# Minibinder variants against a UspA family universal stress protein

The target was a nucleotide-binding universal stress protein of the UspA family, from Gammaproteobacteria.

Target sequence: MSEQGFYRTILVPVDGSDTAARAADAARDLAAASGARVVVMSVAVDRDIMPSELMATGQVSRKDIMDDRRRQATEIADKAADSLKAAGVETRTEVAAGDPAHCIIEHSRTLDAPLVVIGRRGLTGFRELIMGSVSNKVVHYADCPVLVIN

Starting binder sequence: HRIRKTMWVKFRRPGEPPAFEVPVNGPSPSAERVGDRIILRYEDIRTGEPMTKVIPPEILRALQGFVAPDPSDVEIEFIQEEVEIFDEADLQ

Here is the predicted structure of the unmutated complex.
């Protein structure tokens, strides 16, 4: 009898980085072992718009910047999802706009028996684990199990 | 600020840094290996309810296989630490 009920959906946040790609690889292997489905998520960040993005003669609006960020997030998610589908994993994409950690945590709450698989950003070392701000928030605020890929 | 504890389950080859880690959080989190599975006990951050999750044998083998082809080359270590966290509202 399978115990797959504890990890039925794997949520993989991606941002185009190598660490996100390693997280997606781990999700592929776990999905193959469990039969879980994978949701590949990318977030169009809706803050930290650089002054240079706004200073171009006033011809670029915040909406235009966010539309471009959504386009990029979609491309990143689709590329990661294509790789998973090519491996035979049931996969869908989710693209959100907002704060990445908040979006990841909130989306995980909508999933059936979720596991979040997320890459770490930081230094090596056994006891000095330096995480990126997104992974740190997910680790401490998610309501579900988290797997941190180094 | 709240101080909570995190129990980390770390998977590595001997002498190498962890390939990956599984955290569980709460006032008294725990993780233990029982045969071919791992039992995780923690607290739901939103509700404060105690939670138990099991890493079943097929998933544990997949996790070990991600580290090394032979499970006997995989060390699983349990490390607890104290963590300072903020309320969920501070995520905005």
């Amino acid at each position: 009898m399978s115990e797959q009920g504890f990890y039925r959906t794997i949520l993989v946040p991606v941002d185009g980085s190598d660490t996100a790609a390693r997280a997606a690889d781990a999700a592929r292997d776990l999905a193959a072992a469990s039969g879980a489905r994978v949701v590949v998520m990318s977030v169009a960040v809706d803050r930290d718009i650089m002054p240079s993005e706004l200073m171009a003669t006033g011809q670029v609006s915040r909406k235009d910047i966010m539309d471009d960020r959504r386009r990029q997030a979609t491309e990143i998610a689709d590329k990661a999802a294509d790789s998973l589908k090519a491996a035979g994993v049931e996969t869908r994409t989710e693209v959100a706009a907002g704060d990445p950690a908040h979006c990841i945590i909130e989306h995980s709450r909508t999933l059936d028996a979720p596991l979040v698989v997320i890459g770490r950003r930081g230094l090596t070392g056994f006891r000095e684990l330096i995480m990126g701000s997104v992974s740190n928030k997910v680790v401490h605020y998610a309501d579900c199990p988290v797997l941190v890929i180094n | 600020h709240r101080i909570r504890k995190t129990m980390w389950v770390k998977f590595r080859r001997p002498g190498e840094p962890p390939a990956f880690e599984v955290p569980v959080n709460g006032p008294s989190p725990s993780a233990e290996r029982v045969g071919d599975r791992i039992i995780l006990r923690y607290e739901d951050i939103r509700t404060g309810e105690p939670m138990t999750k099991v890493i079943p044998p097929e998933i544990l083998r997949a996790l070990q296989g991600f580290v090394a082809p032979d499970p006997s080359d995989v060390e699983i270590e349990f490390i607890q630490e104290e963590v300072e966290i903020f309320d969920e509202a501070d995520l905005q």

All structures and binding effects here were computed, so experiments might show something different.

1. E16W+N25T+E58N was predicted to diminish binding relative to the starting design, the initial baseline. W16 gained packing against target L129 and N150, and N58 hydrogen-bonded to the backbone of target A33, but T25 lost the asparagine's bond to target V139. The binder shifted, and the backbone of its A19 paired with target V148 instead of N150. This slip in strand pairing may have outweighed the gains, though no single substitution could be blamed.

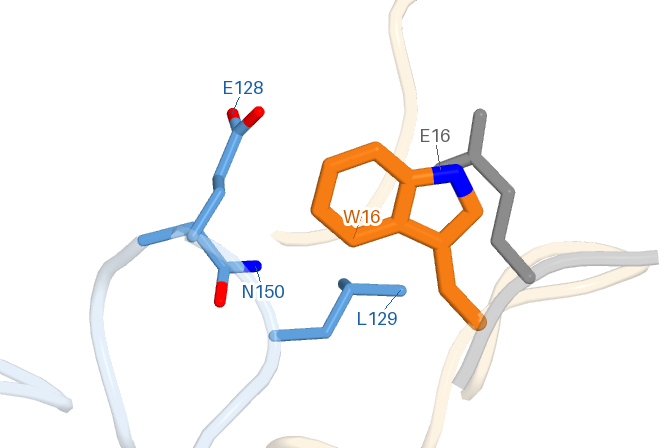
E16W near target E128, L129 and N150, with the old binder overlaid on the new pose (old side chain gray, new orange, target blue). Throughout, dashed lines are the polar contacts of just the one model drawn; a bond that most other predictions lack is treated as absent in the text.

2. For P56R+E77Y+F86I, predicted binding was far weaker, and the binder could not be placed reliably. Of the replaced residues, only F86 had made steady contact, through a backbone hydrogen bond to target Y141. The contacts did not reveal which substitution was responsible.

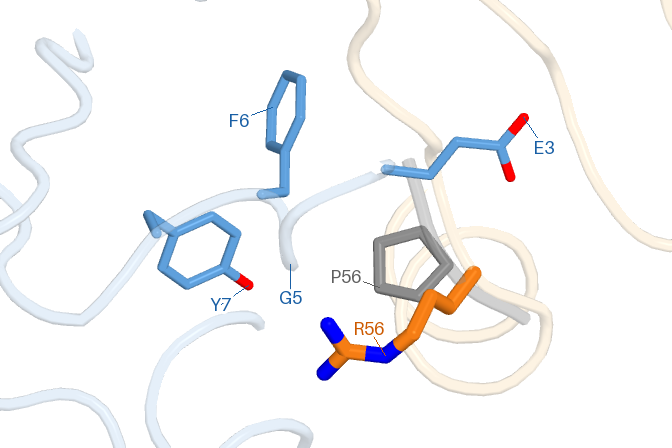
P56R with target E3, G5, F6 and Y7.

3. E88Y was predicted to be harmless but no improvement, and was not kept. The loop glutamate had formed a salt bridge with target R109 and rested against target Y141, whereas the tyrosine only grazed Y141. That salt bridge therefore seemed dispensable.

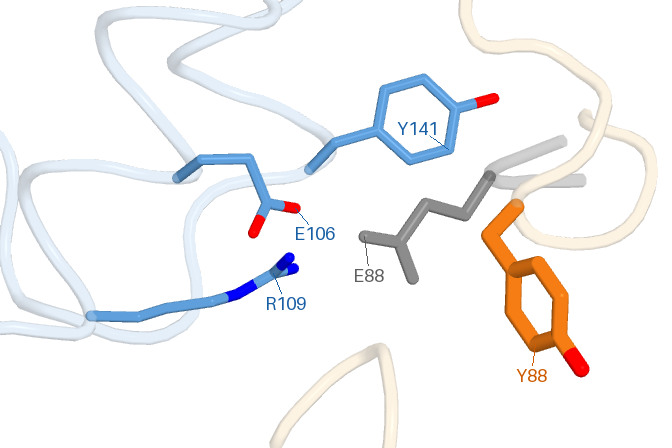
E88Y with target E106, R109 and Y141.

4. The predicted effect of P18I was negative. This loop position, just before binder strand 2, lost its backbone hydrogen bond to target N150, and binder F86 lost its bond to target Y141. Proline restricts backbone rotation and may have held the entrance to the strand in a suitable shape.

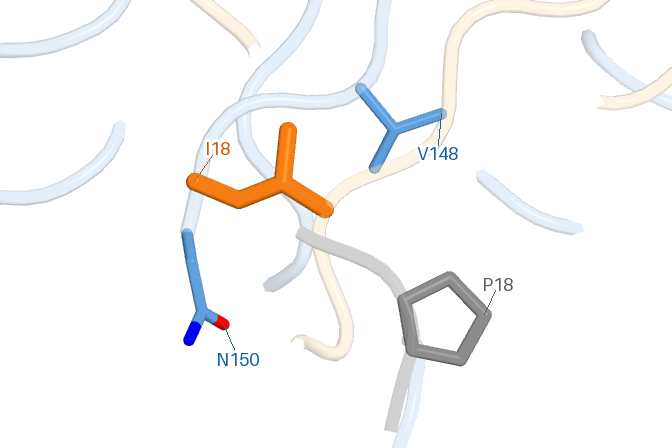
P18I near target V148 and N150, with the old binder overlaid on the new pose.

5. P17E was predicted to diminish binding sharply. Neither residue at this loop position touched the target steadily, so the contacts offered no explanation. A looser loop or the added negative charge might have been the cause.

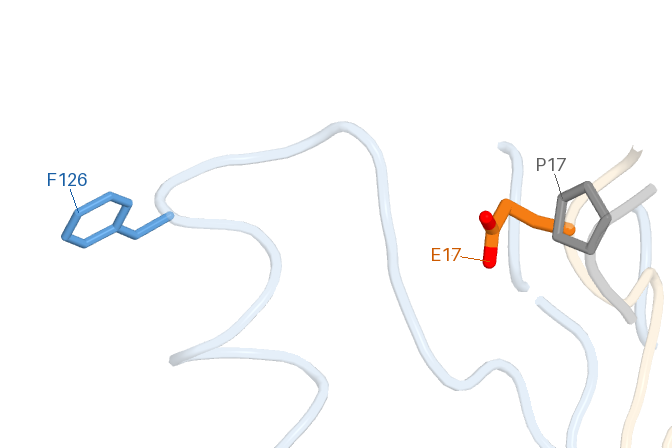
P17E with target F126.

6. V22E was predicted to be very harmful, leaving no dependable model of the complex. The valine, in binder strand 2, had only brushed target V146 and L147. Those neighbors are nonpolar, so a glutamate there probably faced losing its surrounding water without gaining a charged partner.

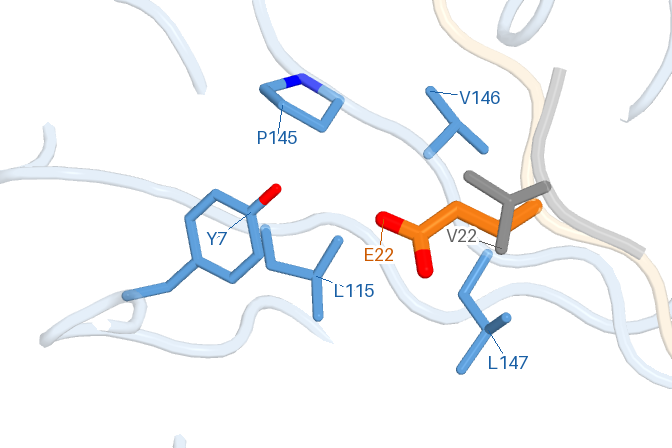
V22E with target Y7, L115, P145, V146 and L147.

7. Predicted binding was much weaker with R46E. The loop arginine had lain against target R109, despite their like charges, and formed a salt bridge with target D143. Glutamate kept neither contact, the binder moved, and its A19 lost backbone pairing with target N150. Repulsion from target D143, already close to binder D44, was a plausible cause.

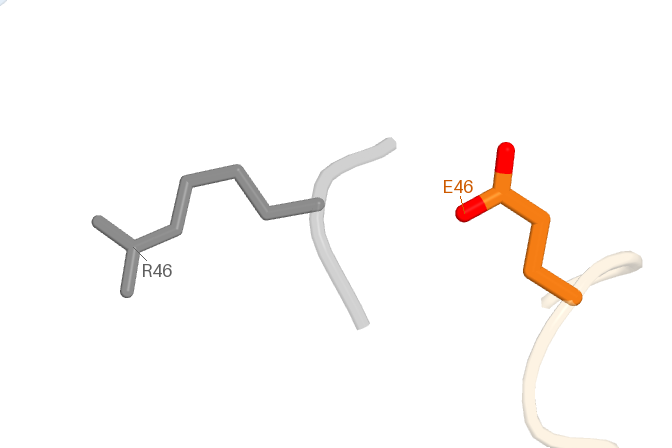
R46E, with the old binder overlaid on the new pose and no target residue close enough to draw.

8. P23Y+E58H+I85W had a negative predicted effect. Y23 gained a backbone hydrogen bond with target V146 and reached target M131, which binder W8 no longer touched. H58 bonded to the backbone of target A33, while position 85 moved from target H140 to Y141, which binder I45 no longer contacted. The larger rings may have displaced useful packing, but their individual effects were not separated.

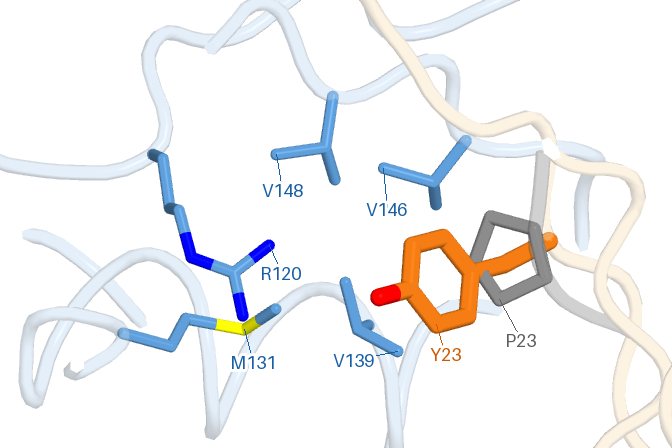
P23Y with target R120, M131, V139, V146 and V148.

9. F20R+E21K+I59Q was predicted to diminish binding greatly, and no reliable binding arrangement emerged. In binder strand 2, F20 had covered target L147 and I149, and E21 had formed a salt bridge with target R120. Binder I59, in the helix, had touched target S34. A charge on the nonpolar patch and a lysine facing an arginine were both likely liabilities, although neither was tested alone.

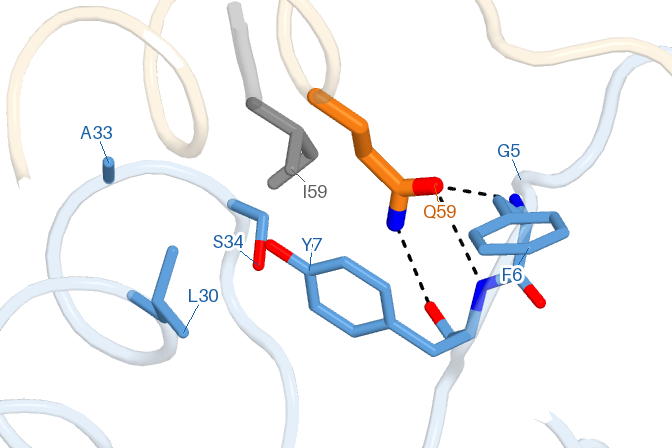
I59Q with target G5, F6, Y7, L30, A33 and S34.

10. With I45R, predicted binding was weaker. This loop position still lay against target Y141 and added a hydrogen bond to the backbone of target H140, but neighboring binder R46 lost its packing against target R109. The long, charged side chain may have disturbed the loop more than the new bond could repay.

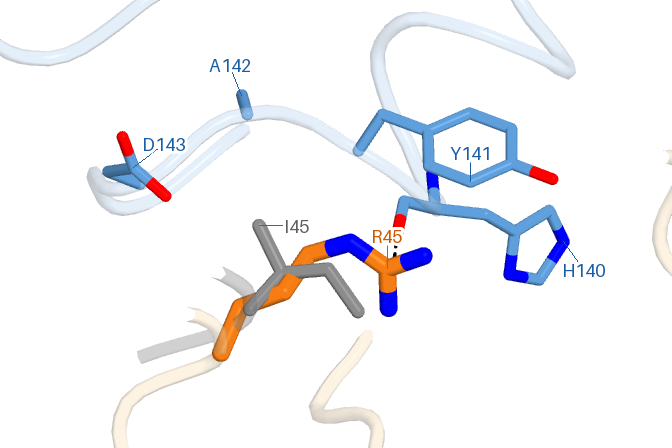
I45R with target H140, Y141, A142 and D143.

11. F66M was predicted to boost binding, and this mutant became the baseline. In the binder helix, phenylalanine had contacted target A26, whereas methionine also reached target D29 and L30. A flexible nonpolar chain probably followed the surface of the target helix better than a rigid ring.

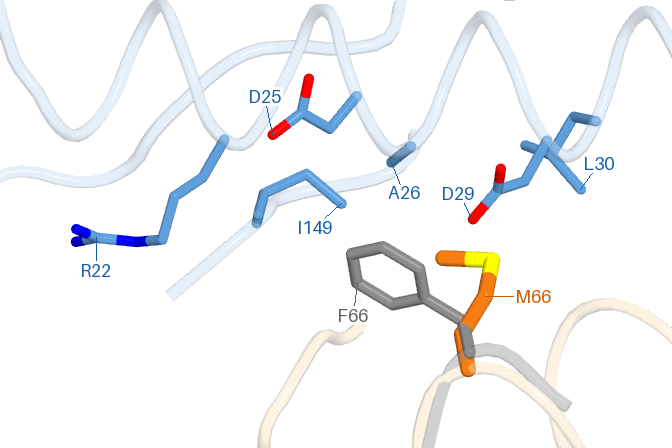
F66M with target R22, D25, A26, D29, L30 and I149.

12. D44K+A62V+F86P made predicted binding stronger, and all three joined F66M in the baseline. K44, in strand 4, replaced a negative charge beside target D143, and binder I45 and R46 gained backbone hydrogen bonds to that aspartate. In the helix, V62 settled against target D29, L30 and A33, a surface alanine had scarcely reached. P86 preserved the backbone bond to target Y141. Relief of repulsion and fuller packing were both plausible contributors, but the credit could not be divided.

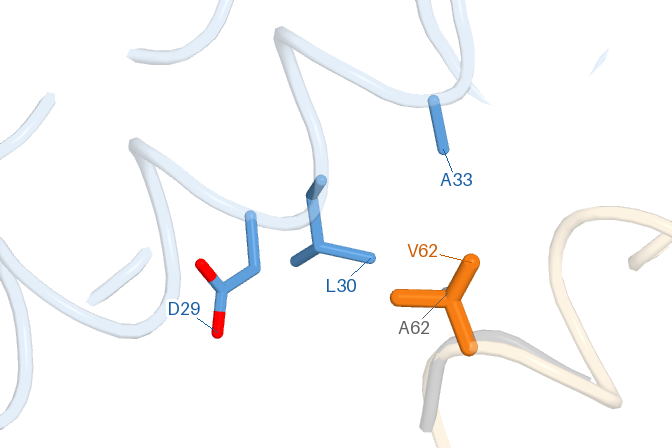
A62V with target D29, L30 and A33.

13. Y42M left predicted binding essentially unchanged, so the baseline stayed. This strand 4 position lost its contact with target P145, while contacts appeared elsewhere, including binder L40 with target F6 and binder M51 with target C144. The loss and gains may have balanced.

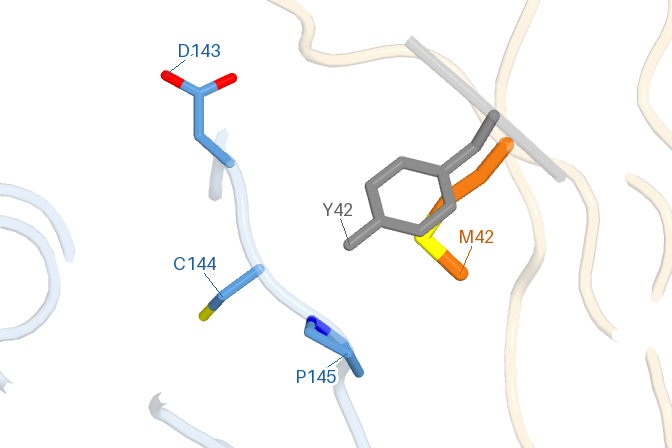
Y42M with target D143, C144 and P145.

14. The predicted effect of A19N was neutral, and it was not carried forward. Both residues paired with target N150 through the backbone of strand 2, which probably explained why the side chain mattered little in this exchange.

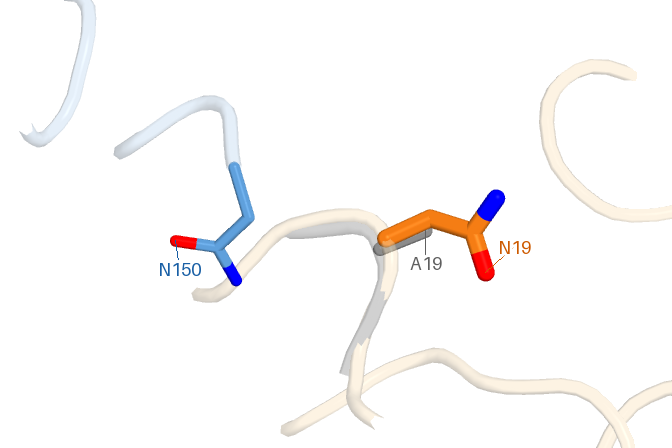
A19N with target N150.

15. L91E was predicted to be harmless, without displacing the baseline. Leucine, in the binder's tail, had rested against target K137 and Y141. Glutamate gave up the former but kept the latter and added a hydrogen bond to it, apparently an even trade.

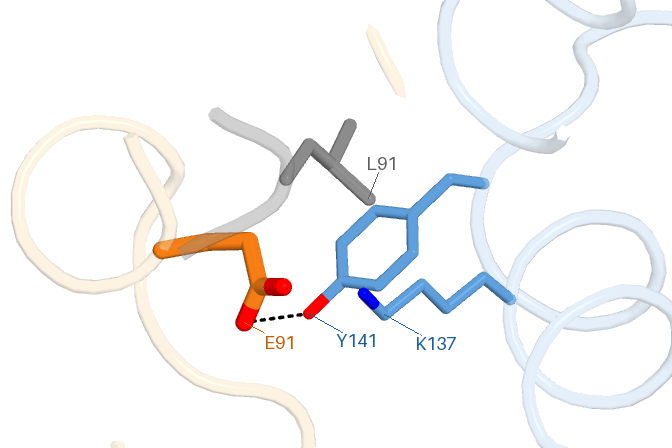
L91E near target K137 and Y141, with the old binder overlaid on the new pose.

16. P23A was predicted to be helpful and entered the baseline. Proline had packed against target V139 and V146, but it lacks the amide hydrogen used in strand pairing. Alanine formed a backbone hydrogen bond with target V146, while binder V24 and N25 gained packing against target P145 and H140, respectively. Better pairing probably explained the gain. Tyrosine had made the same bond in mutant 8, where its bulk or the accompanying substitutions may have cancelled the benefit.

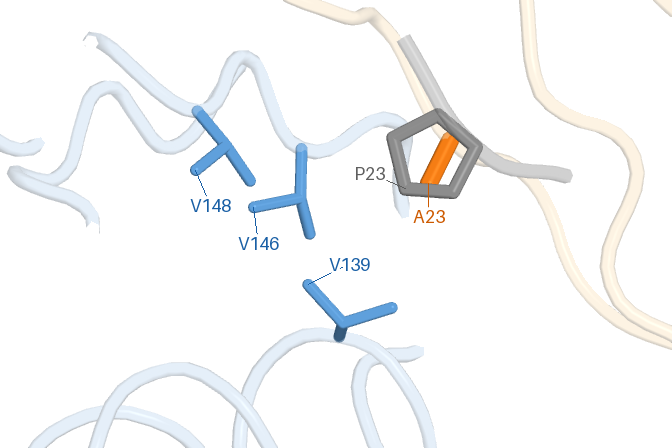
P23A with target V139, V146 and V148.

17. Predicted binding was about the same with K44L+I45V+E88S, which was not adopted. L44 still touched target D143, and V45 kept its backbone bond to that residue while shifting its packing there from target Y141. S88 lost the salt bridge to target R109, echoing mutant 3. The result suggested that position 44 did not require a positive charge, at least in this combination.

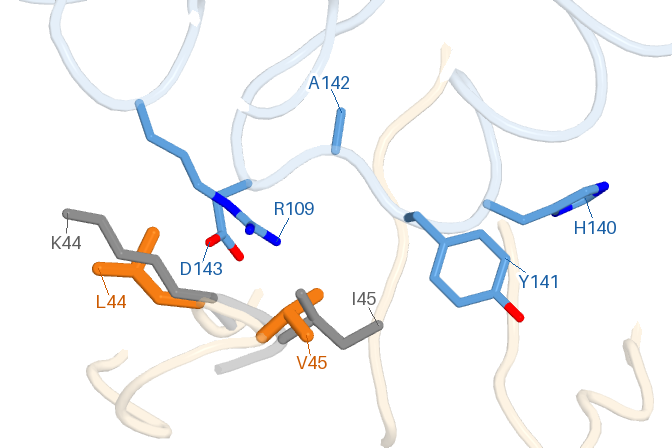
K44L and I45V with target R109, H140, Y141, A142 and D143.

The best design overall was mutant 16, carrying P23A+D44K+A62V+F66M+F86P. Its predicted binding was far stronger than that of the starting design, and its interface was modelled with confidence.

Final binder sequence: HRIRKTMWVKFRRPGEPPAFEVAVNGPSPSAERVGDRIILRYEKIRTGEPMTKVIPPEILRVLQGMVAPDPSDVEIEFIQEEVEIPDEADLQ

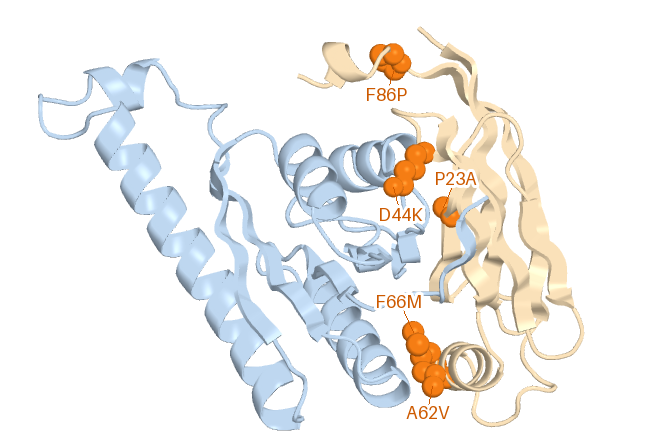
The whole final complex, with the target pale blue, the binder pale orange and side chains that differ from the start as orange spheres.

Overall, the predictions favored a binder whose strand 2 paired with the target from V146 to N150, using the backbones of binder positions 19, 21 and 23. Position 23 did best with a small residue able to donate a backbone hydrogen bond. Around this pairing, the best design retained aromatic W8 and F20 on nonpolar target surfaces, acidic E21 opposite target R120, nonpolar V22, and the loop prolines P17 and P18.

Elsewhere, the predictions favored flexible, nonpolar methionine at binder position 66, against the target helix bearing A26 and L30. Valine at binder position 62 and a nonacidic residue at 44 were also favored, though only tested in combinations. Binder positions 19, 42, 88 and 91 tolerated the replacements tried. The predictions argued against glutamate at binder positions 17, 22 or 46, isoleucine at 18, arginine at 45, and combinations that put positive charges at 20 and 21 or shifted the strand pairing.